Researcher: A phenylalanine stands out at this site, set in a helical stretch among charged residues. The target is a ubiquitin-like domain-containing protein from unclassified Candidatus Arthromitus, possibly just one domain of it.

Target sequence: MVYIQVCIPEKNRIYDFKISTQLNIATLKSLILEAVYNVKYDNEFIRENYLFLSFNDNKKLEDDLTIDDYAIHNGEKFLLI

Starting antibody Fv: VH: EVKLLESGPGLVQPSQTLSLTCTVSGFSLTDYGASWVRQPPGKGLEWIAAITRSGRTFYNSALKSRLSINRDTSKSQVFLKMNSLQTEDTAIYFCTRIQGSSGFEYWGPGTMVTVSS VL: DIQMTQSPPSLSASLGDKVTITCQASQDIDGWVAWYQQKPGKAPRQLIRYSTFRMLGTPSRFSGSGSGRDFSFSISNVASEDIASYYCLQSYDGYTFGAGTKLEIK

Predicted structure:
């Protein structure tokens, strides 16, 4: 499990998540969208319209890679845009 | 500066295939998807097709059998093909950028397509 | 497909009035509605995203509300520059525009 912060500029808020490091980025985006927007988990249309970026360097995280693949640490900050 | 610019044939005949190109600048098609929206003269807006940042395609179900949307990310271009044109396909065709839940914030100026014999 | 039923098809208002335009979705779409203004001969301009949030540069007299199936867009203190057509857009599953509302100033 890892703790992350996700900034969603569209909501003007930062959200805190505790997540499994085995999740791929696509699944993570779906969980965030469900929690923040109440979007059904399997709504691929909505998910495909969002990027998940590292906050510090603005690098895009790829949907098919995992939290573990990126060596993400507790307290790391991201953008969902 | 985000820009989108449509280009197309202007006048086409019924039963022919429409080919439209949208050239984008100021962003990468791998970061933002694109969409086509049309507007017949004096009528409302109709969404046609979209291609996401990952290359997934979505179509207006009423038109899907006649449509194909594609892209060339290296040339910053998005393409729309529409088969079996009829006079009711006469419209201004707009290219737009897809923006999360924000809809279509950026639009091209549109290109007029007239389907007439 | 999700249908968006927009009402009314036209409005006539006096300067300074408040007007309200509605859209009803054929299913629950949470807040995934945008609102557009289109002046004659121009591309549409997005005014509202996610039901209630104004785009940067949208005057505060424009507002959106609603969730689920029922959505409203209001213009307070209507001005002559507000003469335009207005459209809702759902973005929950594919995209669907409402039929539009023409606003005229009498």
């Amino acid at each position: 499990m890892v703790y992350i912060q996700v900034c969603i500029p569209e909501k003007n808020r930062i959200y805190d998540f505790k997540i499994s490091t085995q999740l791929n980025i696509a699944t993570l985006k779906s969980l965030i969208l469900e929690a923040v927007y109440n979007v059904k988990y399997d709504n691929e249309f909505i998910r495909e319209n969002y990027l998940f970026l590292s906050f510090n360097d603005n690098k895009k995280l790829e949907d098919d890679l995992t939290i573990d693949d990126y060596a993400i640490h507790n307290g790391e900050k991201f953008l969902l845009i | 500066e985000v820009k989108l610019l449509e280009s197309g044939p202007g006048l086409v005949q019924p039963s022919q295939t429409l080919s439209l190109t949208c050239t984008v600048s100021g962003f990468s098609l791998t970061d933002y998807g694109a969409s086509w929206v049309r507007q017949p003269p004096g009528k409302g807006l109709e969404w046609i097709a979209a291609i996401t940042r990952s290359g997934r395609t979505f179509y207006n179900s009423a038109l899907k059998s006649r449509l194909s949307i594609n892209r060339d990310t290296s040339k910053s271009q998005v393409f729309l093909k529409m088969n079996s044109l009829q006079t009711e396909d006469t419209a201004i065709y707009f290219c737009t950028r897809i923006q999360g839940s924000s809809g279509f914030e950026y639009w091209g100026p549109g290109t007029m397509v007239t389907v007439s014999s | 497909d999700i249908q968006m039923t927009q009402s009314p098809p036209s409005l006539s208002a006096s300067l300074g009035d408040k007007v309200t335009i509605t859209c009803q979705a054929s299913q629950d779409i949470d807040g995934w509605v945008a609102w557009y203004q289109q002046k004659p001969g121009k591309a549409p301009r997005q005014l509202i995203r996610y039901s209630t949030f104004r785009m940067l540069g949208t005057p505060s007299r424009f507002s959106g509300s609603g969730s689920g199936r029922d959505f409203s867009f209001s213009i307070s203190n209507v001005a002559s520059e507000d003469i335009a057509s207005y459209y809702c857009l759902q973005s929950y599953d594919g995209y669907t525009f409402g039929a539009g509302t023409k606003l005229e100033i009498k």

Modeller: Every structure and outcome here is computed, not measured. H: and L: mark the binder's heavy and light chains, each numbered sequentially, and unprefixed residues belong to the target. The starting design has no reliable predicted pose.

Researcher: Are H:Arg56Lys and L:Gly94Pro together likely to strengthen binding?

Modeller: Yes, likely. A defined complex appears, with H:Lys56 in CDR-H2 packing against Glu44 and forming a salt bridge to it, and L:Pro94 in CDR-L3 resting on Phe45. Proline offers a nonpolar ring and may stiffen the loop, though either mutation could be responsible. This becomes the current lead.

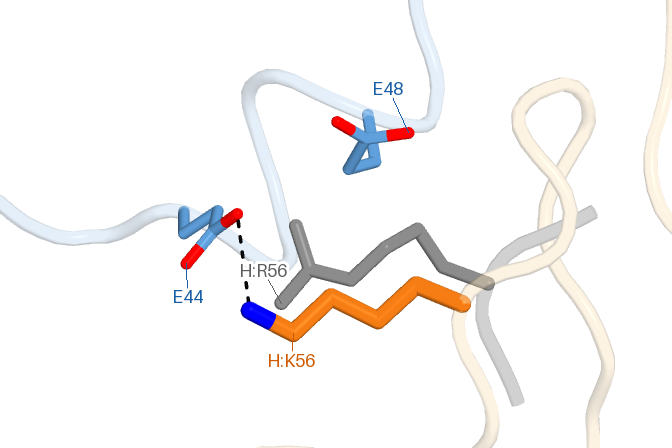
H:Arg56Lys near Glu44 and Glu48, with the old side chain gray, the new one orange and target residues blue. Here and below, any dashes link polar atoms that lie close in one sampled model; the text goes by what most predictions agree on, which may be fewer bonds.

Researcher: Could H:Tyr32Met with H:Gln99Thr cost the binder some grip?

Modeller: Yes, the predicted grip loosens, and the pose becomes uncertain. H:Tyr32 in CDR-H1 packs on Leu51, while H:Gln99 in CDR-H3 has no stable contact. Flexible methionine may cover that leucine less well than a ring, but the threonine could also disturb its loop.

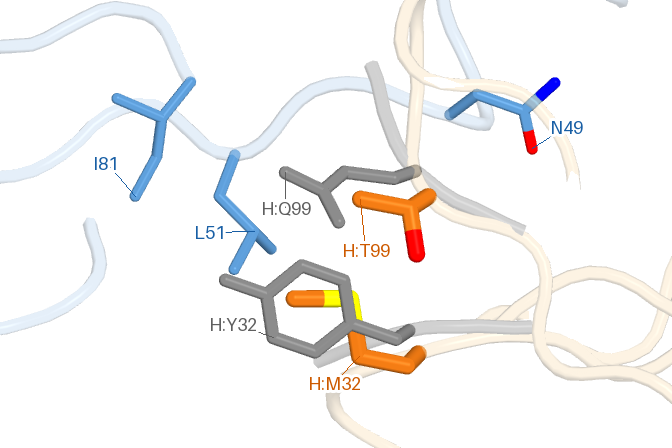
H:Tyr32Met and H:Gln99Thr with Asn49, Leu51 and Ile81.

Researcher: My claim for the next round is that L:Arg49Lys binds about as well as the current lead. True or false?

Modeller: False; it is predicted to bind worse, with no dependable pose. This framework arginine lies against Glu10 and hydrogen-bonds to its backbone. Lysine keeps the charge, so arginine's reach and flat guanidinium group are probably what matter.

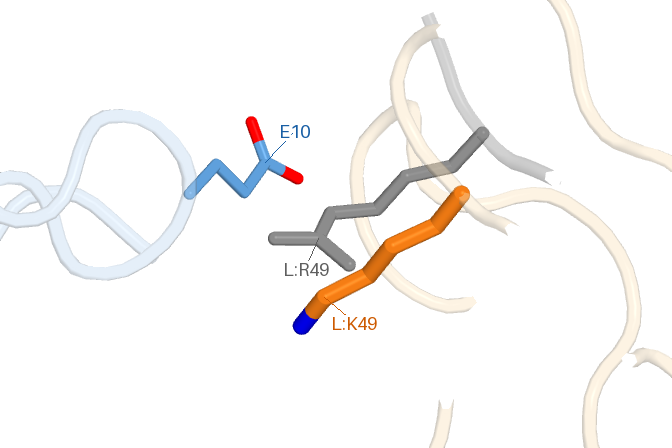
L:Arg49Lys beside Glu10.

Researcher: How does H:Ala34Val with L:Asp30Leu stack up against the current lead?

Modeller: Ahead of it in the predictions, so both are kept. In CDR-L1, L:Asp30 only grazes Tyr37 and Asn38, whereas leucine packs on Val39, a natural hydrophobic partner. H:Lys56 adds a salt bridge to Glu48, and H:Ser101 a hydrogen bond to Glu10. Position H:34 makes no steady contact either way, though it may help indirectly.

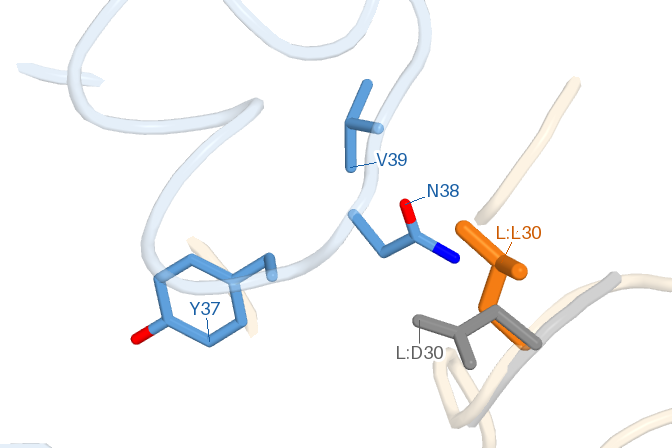
L:Asp30Leu with Tyr37, Asn38 and Val39.

Researcher: What would you anticipate from H:Gly100Arg with L:Trp32Thr?

Modeller: A steep decline in predicted binding, with no trustworthy pose. H:Gly100 in CDR-H3 makes a backbone-to-backbone hydrogen bond with Asn49, and L:Trp32 in CDR-L1 spreads across Tyr37, Val39, Ile46 and Tyr50. Arginine may crowd the first spot, and threonine may leave the hydrophobic patch uncovered.

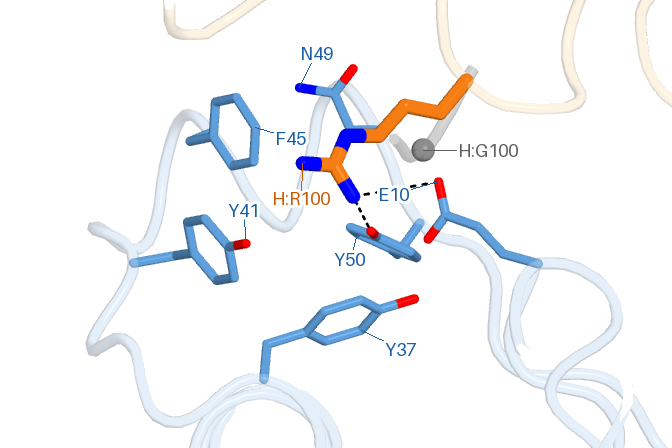
H:Gly100Arg with Glu10, Tyr37, Phe45, Asn49 and Tyr50.

Researcher: Is H:Lys56Arg with L:Tyr92Ser likely to strengthen binding?

Modeller: No, it probably weakens it greatly, and no clear pose survives. H:Lys56 bridges Glu44 and Glu48, and L:Tyr92 in CDR-L3 packs on Ile46. Arginine could still pair with acids, while serine cannot replace an aromatic surface, but the two effects are not separated.

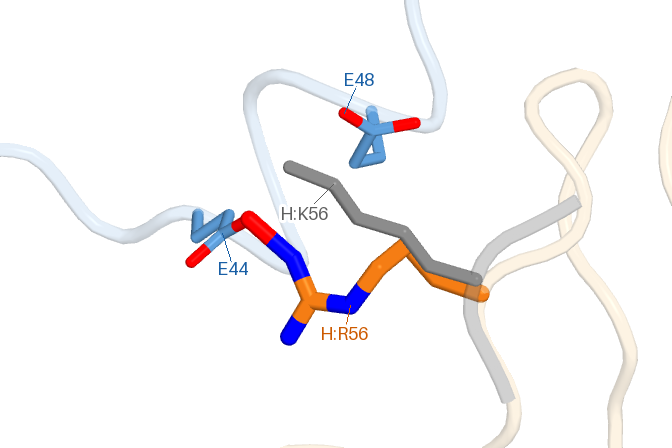
H:Lys56Arg with Glu44 and Glu48.

Researcher: Could H:Phe58Leu with L:Leu30Tyr loosen the binder's hold?

Modeller: Yes, the modelled hold loosens sharply, and the placement becomes unreliable. H:Phe58 in CDR-H2 packs on Phe45, and L:Leu30 on Val39. Leucine gives up the ring-to-ring contact, while tyrosine may be too bulky beside the valine.

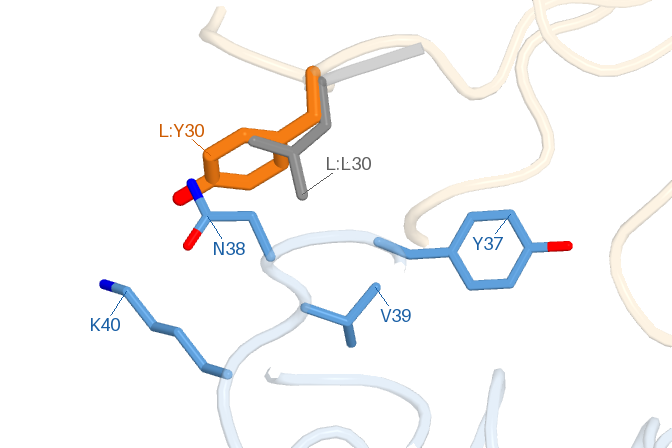
L:Leu30Tyr, laid onto the earlier design's pose, with Tyr37, Asn38, Val39 and Lys40.

Researcher: True or false: H:Phe58Tyr with L:Trp32Gln binds about as well as the current lead?

Modeller: False; predicted binding is worse. H:Tyr58 still packs on Phe45, but L:Gln32 only brushes Tyr37, Val39 and Ile46, and L:Tyr92 loses its packing on Ile46. New hydrogen bonds from H:Ser101 to Tyr50 and H:Ser102 to Glu10 do not compensate. I suspect the missing tryptophan surface, though it is not changed alone.

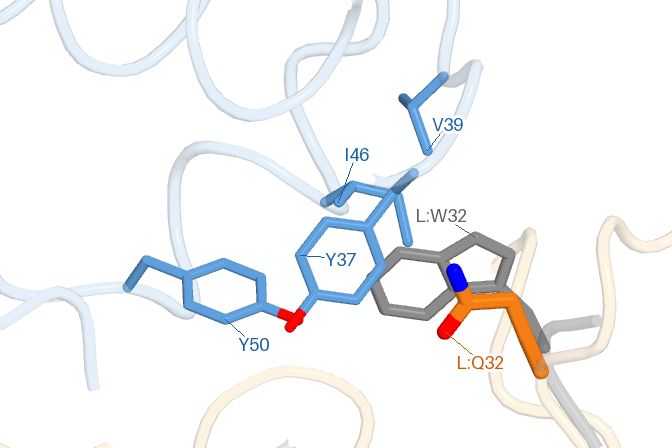
L:Trp32Gln with Tyr37, Val39, Ile46 and Tyr50.

Researcher: Where does H:Ile98His stand against the current lead?

Modeller: Ahead on predicted binding, and it is carried forward. In CDR-H3, isoleucine merely packs on Asn49, whereas histidine hydrogen-bonds to it, which plausibly suits a polar amide better. H:Arg53 trades a hydrogen bond to the Tyr50 backbone for packing on Glu48, and the H:Ser54 backbone gains a hydrogen bond to Glu48.

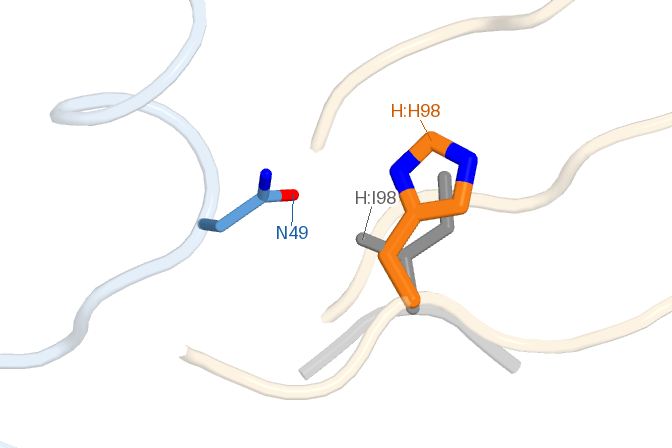
H:Ile98His beside Asn49.

Researcher: If you tried L:Tyr50Arg, what would you expect?

Modeller: A large drop in predicted binding. This CDR-L2 tyrosine packs on Tyr37; arginine instead forms a salt bridge with Glu10 and hydrogen-bonds to its backbone. Some contacts appear elsewhere, including H:Phe58 on Glu44, but H:Asp31 and H:Tyr32 leave Leu51, and H:Thr52 loses its hydrogen bond to Glu48. The new charge pair seems to come at the expense of the wider fit.

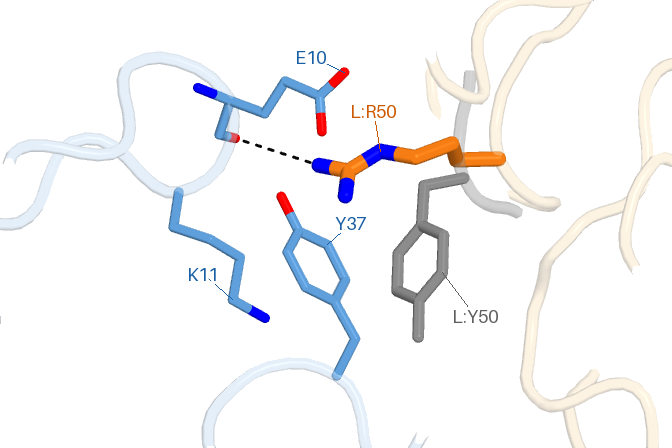
L:Tyr50Arg with Glu10, Lys11 and Tyr37.

Researcher: Are H:Ser54Leu and H:Gly100Ala likely to improve binding?

Modeller: No, they probably weaken it severely, leaving no convincing pose. H:Ser54 in CDR-H2 hydrogen-bonds to Glu48 through both backbone and side chain, and leucine lacks the hydroxyl. Even alanine's methyl might hinder the backbone approach of H:100 to Asn49.

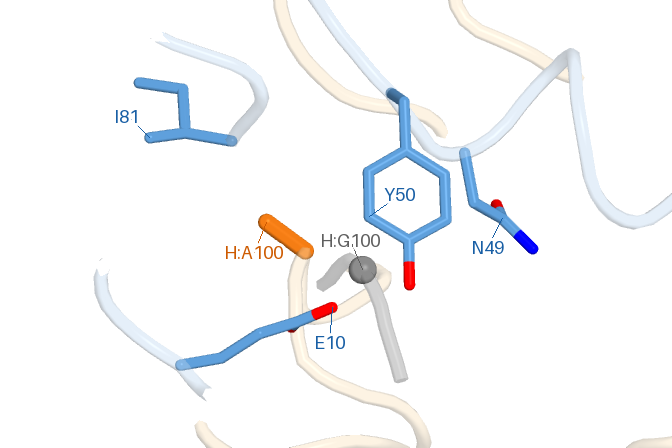
H:Gly100Ala, laid onto the earlier design's pose, with Glu10, Asn49, Tyr50 and Ile81.

Researcher: Could L:Asp93Asn cost any grip?

Modeller: No, the predicted grip stays about as before, and the current lead is unchanged. Both side chains only skim Phe45 from CDR-L3, so the charge here appears to matter little.

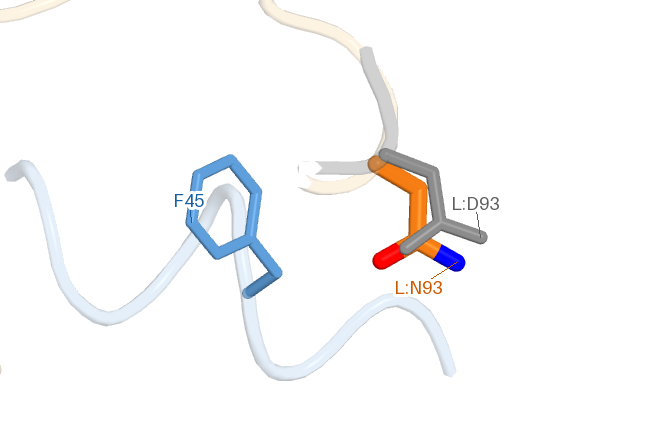
L:Asp93Asn beside Phe45.

Researcher: I claim H:Gly100Tyr with L:Tyr95Ile binds about as well as the current lead. True or false?

Modeller: False; it is predicted to bind far worse and has no settled pose. A large ring replaces the glycine that bonds to Asn49, and CDR-L3 loses the tyrosine that packs on Phe45. Crowding, lost aromatic contact or both could explain it.

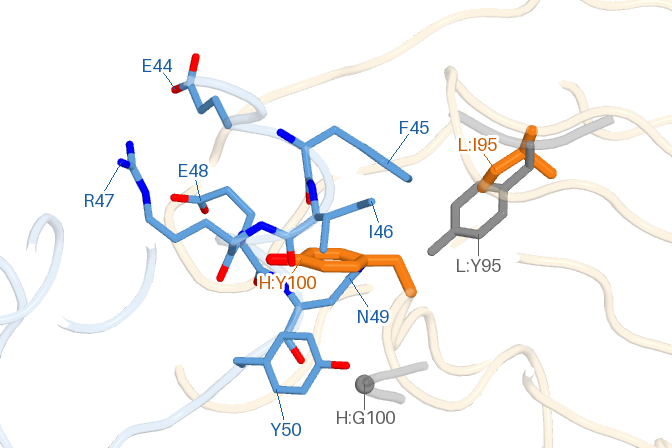
H:Gly100Tyr and L:Tyr95Ile, laid onto the earlier design's pose, with the stretch from Glu44 to Tyr50.

Researcher: How does H:Thr52Lys with L:Trp32Leu compare with the current lead?

Modeller: Far behind in the predictions, without a credible pose. H:Thr52 in CDR-H2 packs on Glu48 and hydrogen-bonds to it, and lysine may be too long there despite its complementary charge. Leucine is hydrophobic but probably cannot span the patch from Tyr37 to Tyr50 as tryptophan does.

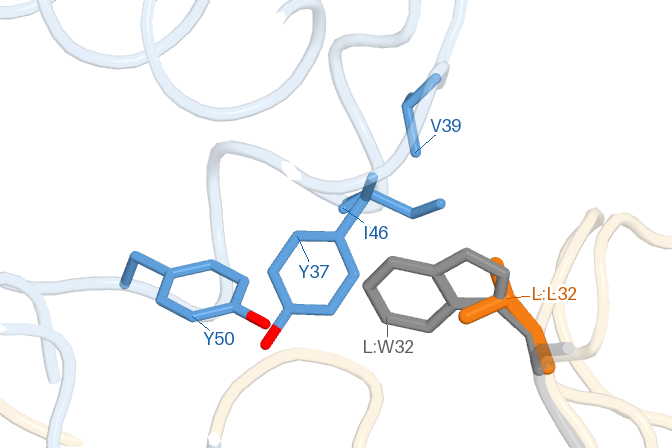
L:Trp32Leu, laid onto the earlier design's pose, with Tyr37, Val39, Ile46 and Tyr50.

Researcher: What outcome would you anticipate for H:Ser101Thr with H:Gly103Ala?

Modeller: A predicted improvement, and both CDR-H3 mutations join the current lead. Threonine keeps serine's backbone and side-chain hydrogen bonds to Glu10 and adds packing on Glu10 and Tyr37, although the backbone bond to Tyr50 drops out. Its extra methyl may fill spare room. Neither residue at H:103 steadily touches the target, but alanine could stabilize the loop.

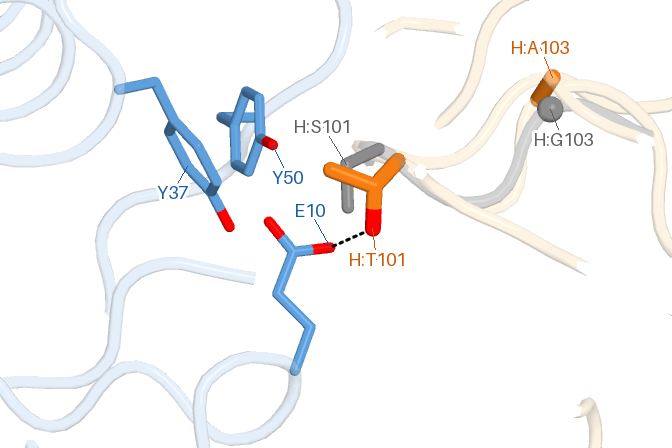
H:Ser101Thr and H:Gly103Ala with Glu10, Tyr37 and Tyr50.

Researcher: Is L:Tyr50Trp with L:Ser91Asp likely to strengthen binding?

Modeller: No, it probably weakens it a great deal. Tryptophan packs on Glu10 in place of Tyr37, and H:Arg53's packing and H:Ser54's backbone bond to Glu48 are lost. L:Asp91 in CDR-L3 grazes Phe45 and Ile46 as serine does, but puts a charge beside nonpolar groups. As with arginine at L:50, leaving Tyr37 accompanies a decline.

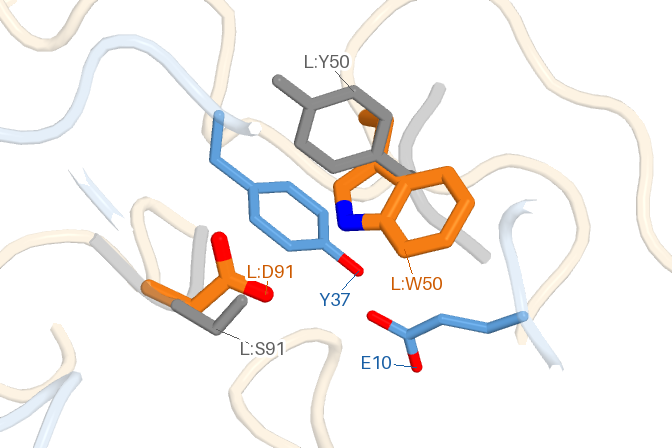
L:Tyr50Trp and L:Ser91Asp with Glu10 and Tyr37.

Researcher: Could H:Gly100Asp by itself cost the binder some grip?

Modeller: Yes, the computed grip loosens drastically, and the pose is no longer reliable. This round isolates the position. With arginine, alanine and tyrosine also faring badly in pairs, I infer that bonding to the Asn49 backbone needs glycine's small size or conformational freedom.

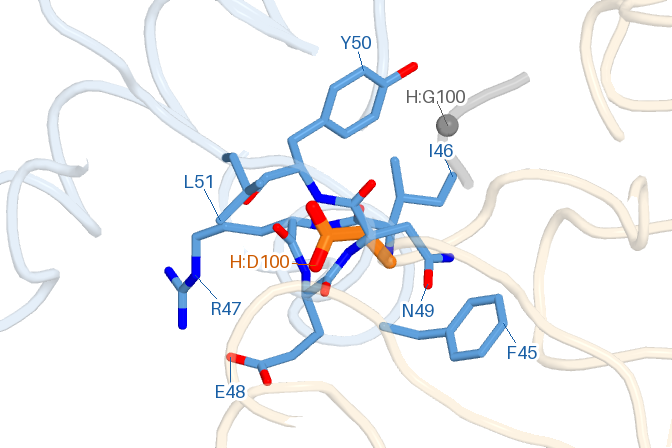
H:Gly100Asp, laid onto the earlier design's pose, with the stretch from Phe45 to Leu51.

Researcher: True or false: H:Phe104Leu with L:Asp93Asn binds about as well as the current lead?

Modeller: False; it is predicted to bind better, and both are kept. L:Asn93 lightly touches Asn43 as well as Phe45. Position H:104 has no steady contact before or after, yet H:His98 now packs on Phe45 and Asn49. Since L:Asp93Asn alone is neutral in an earlier lead, the leucine may be helping by letting CDR-H3 settle differently.

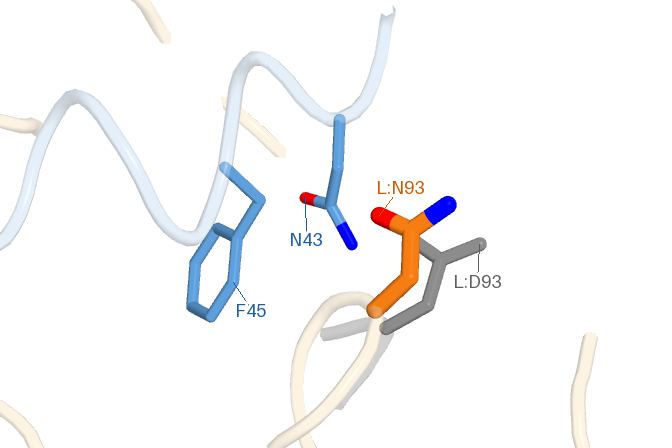
L:Asp93Asn with Asn43 and Phe45.

Researcher: Which design comes out best overall?

Modeller: That last one, with a confident modelled interface and far better predicted binding than the start. It carries H:Ala34Val, H:Arg56Lys, H:Ile98His, H:Ser101Thr, H:Gly103Ala, H:Phe104Leu, L:Asp30Leu, L:Asp93Asn and L:Gly94Pro.

Final sequence: VH: EVKLLESGPGLVQPSQTLSLTCTVSGFSLTDYGVSWVRQPPGKGLEWIAAITRSGKTFYNSALKSRLSINRDTSKSQVFLKMNSLQTEDTAIYFCTRHQGTSALEYWGPGTMVTVSS VL: DIQMTQSPPSLSASLGDKVTITCQASQDILGWVAWYQQKPGKAPRQLIRYSTFRMLGTPSRFSGSGSGRDFSFSISNVASEDIASYYCLQSYNPYTFGAGTKLEIK

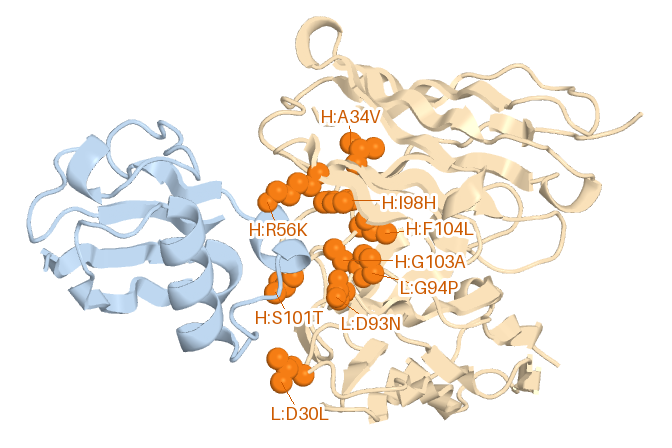
The whole final complex, with the target pale blue, the binder pale orange and side chains that differ from the start as orange spheres.

Researcher: So what does this target want from a binder?

Modeller: The predictions favor rings around Phe45, supplied by H:Phe58, H:His98, L:Pro94 and L:Tyr95. They favor broad hydrophobic cover over Tyr37, Val39, Ile46 and Tyr50, centered on L:Trp32 and flanked by L:Leu30, L:Tyr50 and L:Tyr92. Leu51 is covered by H:Asp31, H:Tyr32 and H:Arg53, with H:Asp31 also pairing with Lys60 and H:Arg53 with Asp63.

On the polar side, they favor lysine at H:56 for Glu44 and Glu48, small hydroxyl side chains at H:52 and H:54 for Glu48, and histidine at H:98 for Asn49. Glu10 is met by H:Thr101 and L:Arg49.

They argue most directly against a side chain at H:100, lysine at L:49 and arginine at L:50. Shrinking the contacting aromatics also looks unfavorable, though that evidence comes from paired mutations.